# Varying a minibinder against the toxin YhaV

Our target is YhaV, a bacterial toxin with endonuclease activity.

Target sequence: MVAAQGWELFAHPLLLDQFDRLVAAVEQERAKKPKTYQSGANAKLLAALRRLIFEVIPEDPARADYRQGTTLGADRKHWFRAKFGGGRFRLFFRYDSKSRIIVYAWVNDETTLRTYGAKTDAYAVFRGMLDKDTPPDSWDALLKAASNEPAVQRLAGAGLTPTEGG

Starting minibinder: EFSVDVDGLSPSSSAVELFRVAALLLDRLEDDDARAERARSALGRLRSLRREIASASRGGRRRRRRIAAAVAEIRRELRALQ

In silico complex, binder last:
Amino acid sequence: MVAAQGWELFAHPLLLDQFDRLVAAVEQERAKKPKTYQSGANAKLLAALRRLIFEVIPEDPARADYRQGTTLGADRKHWFRAKFGGGRFRLFFRYDSKSRIIVYAWVNDETTLRTYGAKTDAYAVFRGMLDKDTPPDSWDALLKAASNEPAVQRLAGAGLTPTEGG
Amino acid sequence: EFSVDVDGLSPSSSAVELFRVAALLLDRLEDDDARAERARSALGRLRSLRREIASASRGGRRRRRRIAAAVAEIRRELRALQ
């Protein structure tokens, strides 16, 4: 289990798949341009996402600026999001104060922009995904999907700082 | 209500599954339910076990047995809360 600042951290496979693709893209850029890849957009996005997941959100997931209100639907105030990348990207998550658990679910990444267009509303996309129960809207189902041993191991690996020069 | 079957799992995998079960029990219990404190205690014990599991060495047979016994005890406690 991964923890930060008294919170237990989990991630849904949707986010883990997005994270893995981003890491793979950065590794390809590193292989092609080992001295300059860190200044690229993907490397910056990966660094920002890691910081949000393991440092910034666990400081206080209840911050008012994470609230999206009813943008995802009237019964979905339990979903939160953190804006990053100059406001282009949103990391969606839930938390439970009783158990001190955070579950990260999805980000409107470059794949989202290619699939739905650059002007696509991240909230409309995620609302549609929740309407299809992928990720599940239920806390029980969401936590079950994020807390199995493979998912836990994948998130733990995502928190490790890559060694420069490999 | 929730499965606590961790047979065949490593101590690490068992602790994750039991942590999930304890968290879900706590979410469903009213704050003043007598079982809520026991679910919170189970979560605290599982957090403490994470540190011990992370420090368990390949040669630490006595430590591994103690961790396995603690996991089994927490499993029984959580089963009793359902």

Every structure and outcome we discuss is computed, and none rests on a binding measurement.

## 1. Position 36

We begin with glycine in place of the binder's Ala36, and the modelled interaction stays about the same. This residue sits in the second helix, and neither alanine nor glycine makes steady contact with YhaV. Glycine tends to loosen a helix, but no cost shows here. The starting design remains the parent sequence, our basis for comparison.

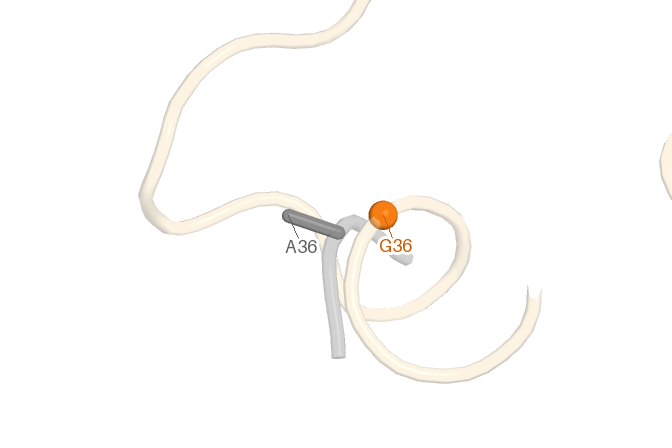
Glycine in place of Ala36, with no target residue near enough to draw; close-ups show the old side chain in gray, the new in orange and target residues in blue. Dashes in these pictures mark polar contacts in a single prediction; the discussion ignores those that don't recur across predictions.

## 2. Positions 2, 15 and 20

Next come asparagine in place of Phe2, leucine in place of Ala15 and tryptophan in place of Arg20. Together they are predicted to destabilize the complex greatly, leaving no reliable binding arrangement.

In the parent sequence, Phe2 only grazes the target's Asp140, and Ala15 only grazes its Met1. Arg20, in the first helix, lies against the target's Leu143, Lys144 and Ser147. A rigid indole may fit poorly where a flexible arginine lay, but we cannot single out one change of the three.

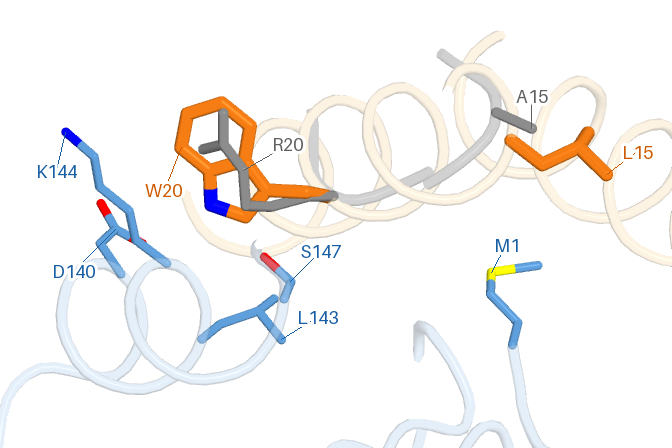
Tryptophan in place of Arg20 and leucine in place of Ala15, with the target's Met1, Asp140, Leu143, Lys144 and Ser147.

## 3. Position 47

With tyrosine in place of Arg47, the modelled interaction gets much weaker. From the second helix, this arginine forms a salt bridge with the target's Glu8 and a hydrogen bond to the backbone of its Ser99. Tyrosine has no positive charge and a very different shape. The variant finds no dependable placement, which suggests that those two links help anchor the binder.

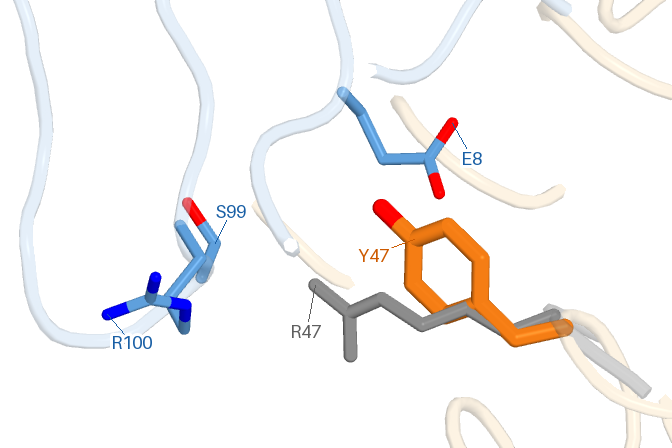
Tyrosine in place of Arg47, overlaid on the earlier pose, with the target's Glu8, Ser99 and Arg100.

## 4. Positions 20, 27 and 47

Now take serine in place of Arg20, leucine in place of Asp27 and glutamine in place of Arg47. The prediction is a severely destabilized complex with no well-defined geometry.

Leucine removes a negative charge from beside the target's Asp96, which might seem helpful. But serine is probably too short to cover Arg20's patch, and neutral glutamine cannot form a salt bridge with the target's Glu8. Any benefit at position 27 could be masked by those losses.

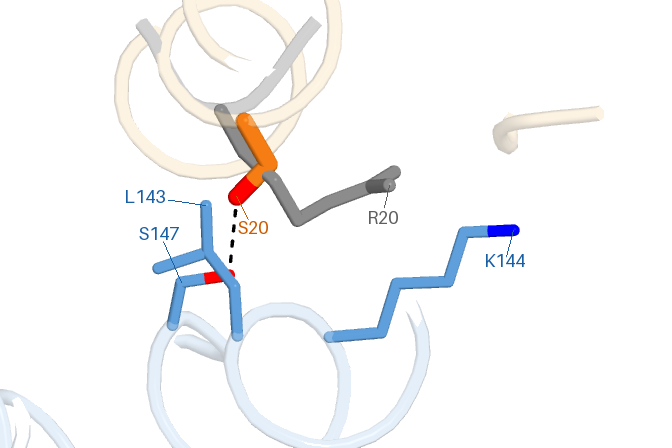
Serine in place of Arg20, with the target's Leu143, Lys144 and Ser147.

## 5. Position 16

With leucine in place of Val16, the modelled interaction gets much stronger. Valine, in the first helix, touches the target's Met1, Ser147 and Val152. Leucine gives up Met1, keeps the other two and reaches Phe10, Asn148 and Glu149. Its extra carbon probably fills this partly hydrophobic site better, and leucine also suits a helix better than valine does.

Elsewhere, the binder's Ser12 gains a hydrogen bond to the target's Glu149, and the backbone of Leu29 gains one to the target's Lys98. The binder's Arg51 picks up contact with Met1 as Phe19 loses it. This variant becomes the parent sequence.

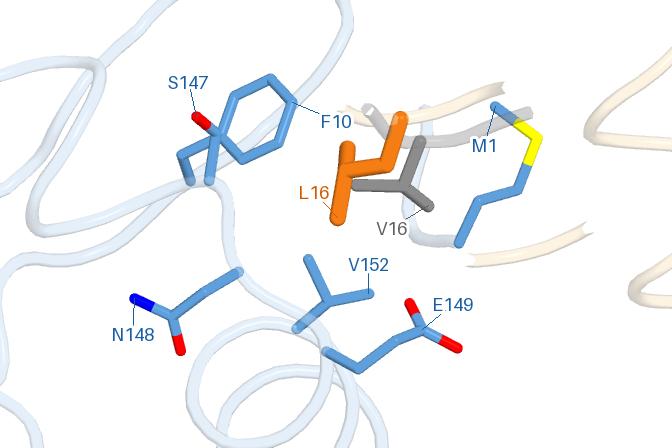
Leucine in place of Val16, with the target's Met1, Phe10, Ser147, Asn148, Glu149 and Val152.

## 6. Position 24

Tyrosine in place of Leu24 is predicted to destabilize the complex sharply. This first-helix leucine rests against the target's Asp140. You might imagine a tyrosine hydroxyl bonding to that carboxylate, but no trustworthy arrangement emerges. Perhaps the ring needs more room than the site offers, so we keep leucine.

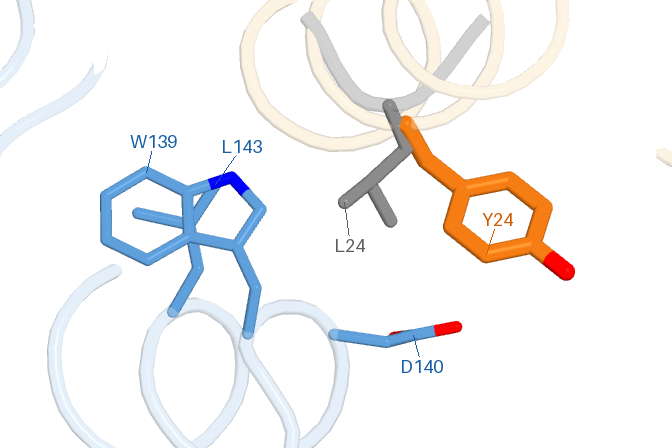
Tyrosine in place of Leu24, overlaid on the earlier pose, with the target's Trp139, Asp140 and Leu143.

## 7. Position 26

Put tyrosine in place of Leu26, and the modelled interaction gets stronger. Leucine, also in the first helix, leans on the target's Lys98. Tyrosine keeps that contact and adds a hydrogen bond to Lys98 through its backbone. Since the bond does not use the hydroxyl, the ring may work by offering a broad face to the lysine and settling the local geometry.

The binder's Ser10 and Ser13 take over from Ser12 in bonding to the target's Glu149, while Arg20 comes near the like-charged Lys144 of the target. We carry Tyr26 forward.

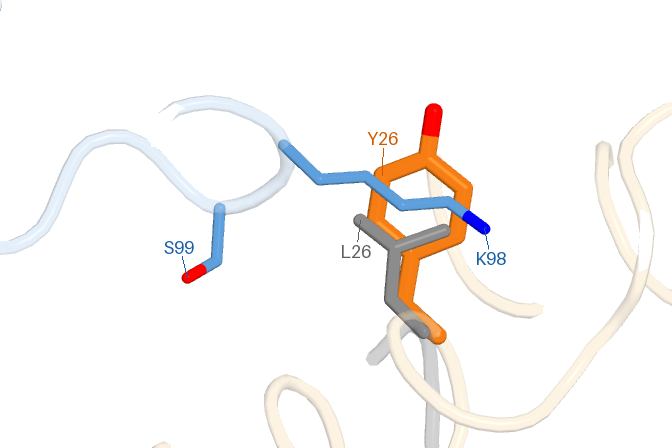
Tyrosine in place of Leu26, with the target's Lys98 and Ser99.

## 8. Position 46

Valine in place of Leu46 leaves the predicted stability essentially unchanged. Neither side chain has a lasting contact with the target from this spot in the second helix. The neighbouring Arg47 loses some packing against the target's Glu8, at no evident cost. The parent sequence keeps its leucine.

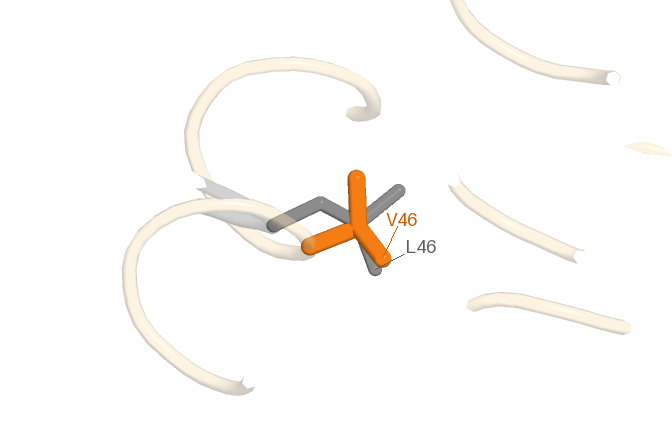
Valine in place of Leu46, with no target residue close enough to show.

## 9. Positions 26, 43 and 50

Here we have tryptophan in place of Tyr26, isoleucine in place of Leu43 and leucine in place of Arg50. The modelled interaction gets far weaker, and the binder's placement becomes uncertain.

All three original residues touch the target: Tyr26 at Lys98, Leu43 at Ser99, and Arg50 at Met1 and Glu8. Leucine cannot reproduce Arg50's salt bridge with Glu8, which is one plausible cause. The larger ring at 26 or the altered branching at 43 could also contribute.

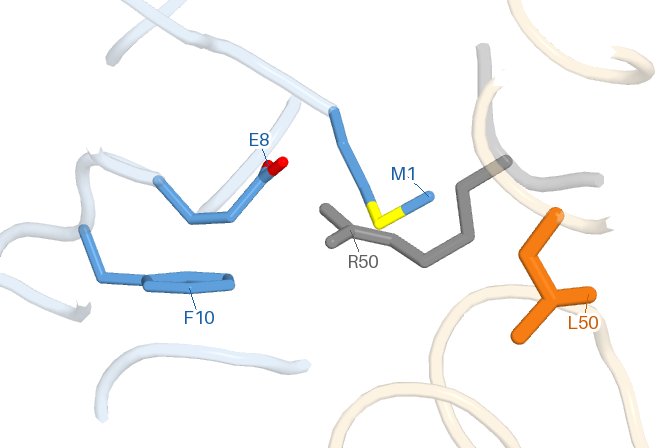
Leucine in place of Arg50, with the target's Met1, Glu8 and Phe10.

## 10. Position 1

Arginine in place of Glu1 is predicted to destabilize the complex substantially, and no convincing bound structure results. The change reverses a charge in the loop at the binder's N-terminus. Yet the glutamate has no steady partner on YhaV, so the contacts do not explain this outcome.

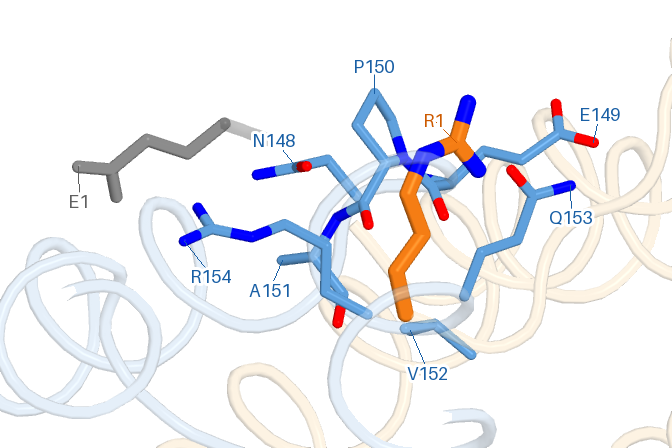
Arginine in place of Glu1, overlaid on the earlier pose, with the target's stretch from Asn148 to Arg154.

## 11. Positions 2, 17 and 27

Consider tyrosine in place of Phe2, leucine in place of Glu17 and histidine in place of Asp27. This combination is predicted to stabilize the complex.

Where phenylalanine only brushed the target's Asp140, tyrosine hydrogen-bonds to it and lies against both Asp140 and Lys144. In the first helix, Asp27 held a negative charge near the target's Asp96. Histidine replaces that likely repulsion with a hydrogen bond and packs against Asp96 and the target's Trp139. Position 17 stays out of steady contact.

Meanwhile, the binder's Arg20 trades a salt bridge with Asp140 for hydrogen bonds to the side chain and backbone of the target's Ser147. Ser12 resumes bonding to the target's Glu149, replacing Ser10 and Ser13. Both Tyr2 and His27 make chemical sense, though we cannot divide the credit. All three changes enter the parent sequence.

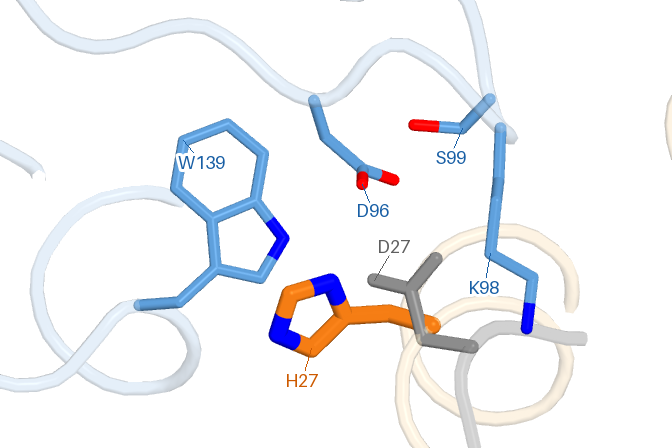
Histidine in place of Asp27, with the target's Asp96, Lys98, Ser99 and Trp139.

## 12. Positions 7, 20 and 41

With proline in place of Asp7, valine in place of Arg20 and aspartate in place of Ser41, the modelled interaction gets weaker. Positions 7, in a loop, and 41, in the second helix, make no steady target contact before or after. Valine at 20 still touches the target's Leu143, but loses Lys144 and both hydrogen bonds to Ser147. That makes it the likeliest cause, although this variant alone cannot settle the matter.

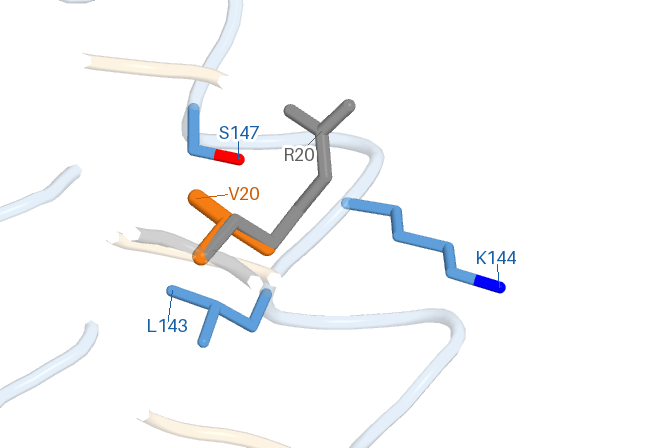
Valine in place of Arg20, with the target's Leu143, Lys144 and Ser147.

## 13. Position 59

Proline in place of Gly59 makes little difference to the modelled interaction. It swaps the most flexible residue for the most constrained, but in a loop where neither engages the target consistently. We stay with glycine.

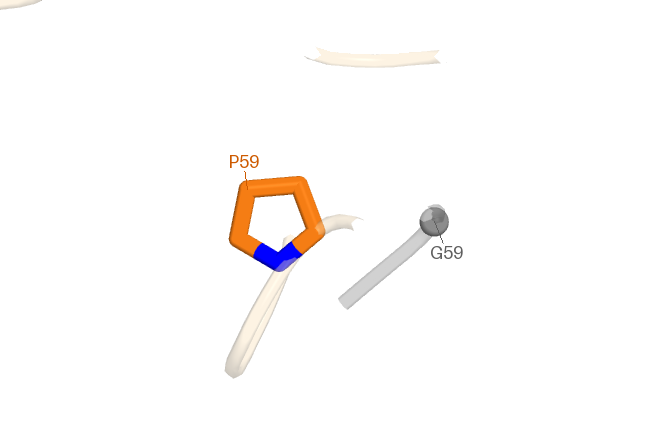
Proline in place of Gly59, with the old binder overlaid on the new pose and no target residue close enough to draw.

## 14. Position 20

On its own, valine in place of Arg20 is predicted to destabilize the complex. Again only the contact with the target's Leu143 survives, so this change is enough to account for the setback in variant 12. Arginine seems to do two jobs: its long stem lies along Leu143 and Lys144, and it supplies hydrogen bonds to Ser147. Short, nonpolar valine manages only part of the first.

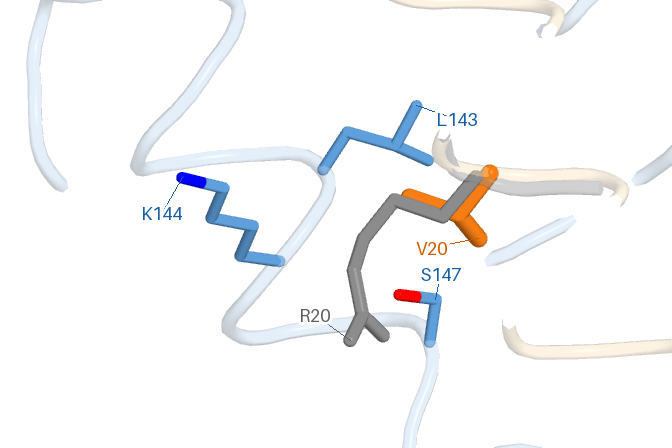
Valine in place of Arg20 as a single change, with the target's Leu143, Lys144 and Ser147.

## 15. Position 29

When we put arginine in place of Leu29, the modelled interaction gets much weaker, with no settled binding mode. Leu29 lies in the loop after the first helix, and its backbone hydrogen-bonds to the target's Lys98. Arginine could in principle keep a backbone bond, so that contact does not fully explain the result. A positive charge near the lysine, or a reshaped loop, may be responsible.

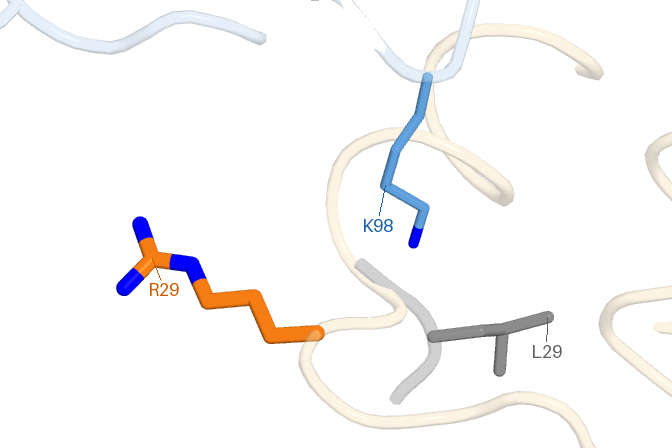
Arginine in place of Leu29, overlaid on the earlier pose, with the target's Lys98.

## 16. Positions 5, 12 and 20

This variant has proline in place of Asp5, arginine in place of Ser12 and valine in place of Arg20. The modelled interaction gets weaker.

Position 5, in a loop, has no steady contact either way. Arg12 rests against the target's Glu149 but loses serine's hydrogen bond, and forms no salt bridge despite the opposite charges. Val20 again reaches only the target's Leu143, and the binder's Tyr2 loses its packing on the target's Asp140. Valine alone gives a similar setback, so we cannot say that the other changes add harm.

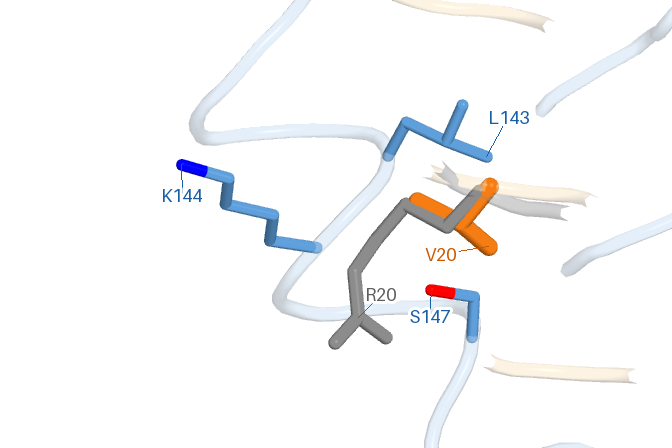
Valine in place of Arg20 in this variant, with the target's Leu143, Lys144 and Ser147.

## What YhaV wants from a binder

The best design is variant 11, carrying Tyr2, Leu16, Leu17, Tyr26 and His27. Its interface is modelled with confidence, and its predicted interaction is much stronger than the starting design's.

Final sequence: EYSVDVDGLSPSSSALLLFRVAALLYHRLEDDDARAERARSALGRLRSLRREIASASRGGRRRRRRIAAAVAEIRRELRALQ

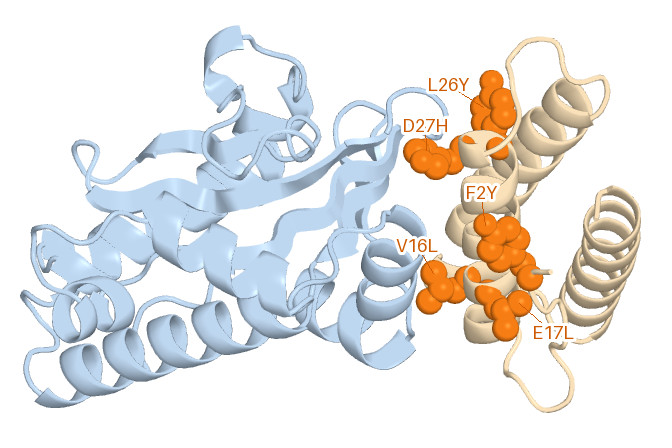
The whole final complex, with the target in pale blue, the binder in pale orange and side chains that differ from the start as orange spheres.

The predictions favor hydrophobic packing from the first helix. Leucine at 16, the largest gain, meets the target's Phe10 and Val152, while the binder's Phe19, never varied, covers Phe10 and Ile101. Position 24 prefers leucine to tyrosine, whereas 26 prefers tyrosine against the target's Lys98.

They also favor complementary partners for the target's polar groups. Arginines at 47 and 50 pair with Glu8, with the clearest evidence for 47, and arginine at 20 reaches Ser147. Tyr2 and His27, supported only as part of a combination, hydrogen-bond to Asp140 and Asp96. The binder's Ser12 bonds to Glu149, and its untested Arg28 and Asp31 form salt bridges with Asp140 and Lys98.

Finally, the predictions argue against shortening Arg20, removing the charges facing the target's Glu8, crowding position 24, or putting arginine at 29 or, for unclear reasons, at 1. The changes at 36, 46 and 59, away from the contacts, offer no predicted gain.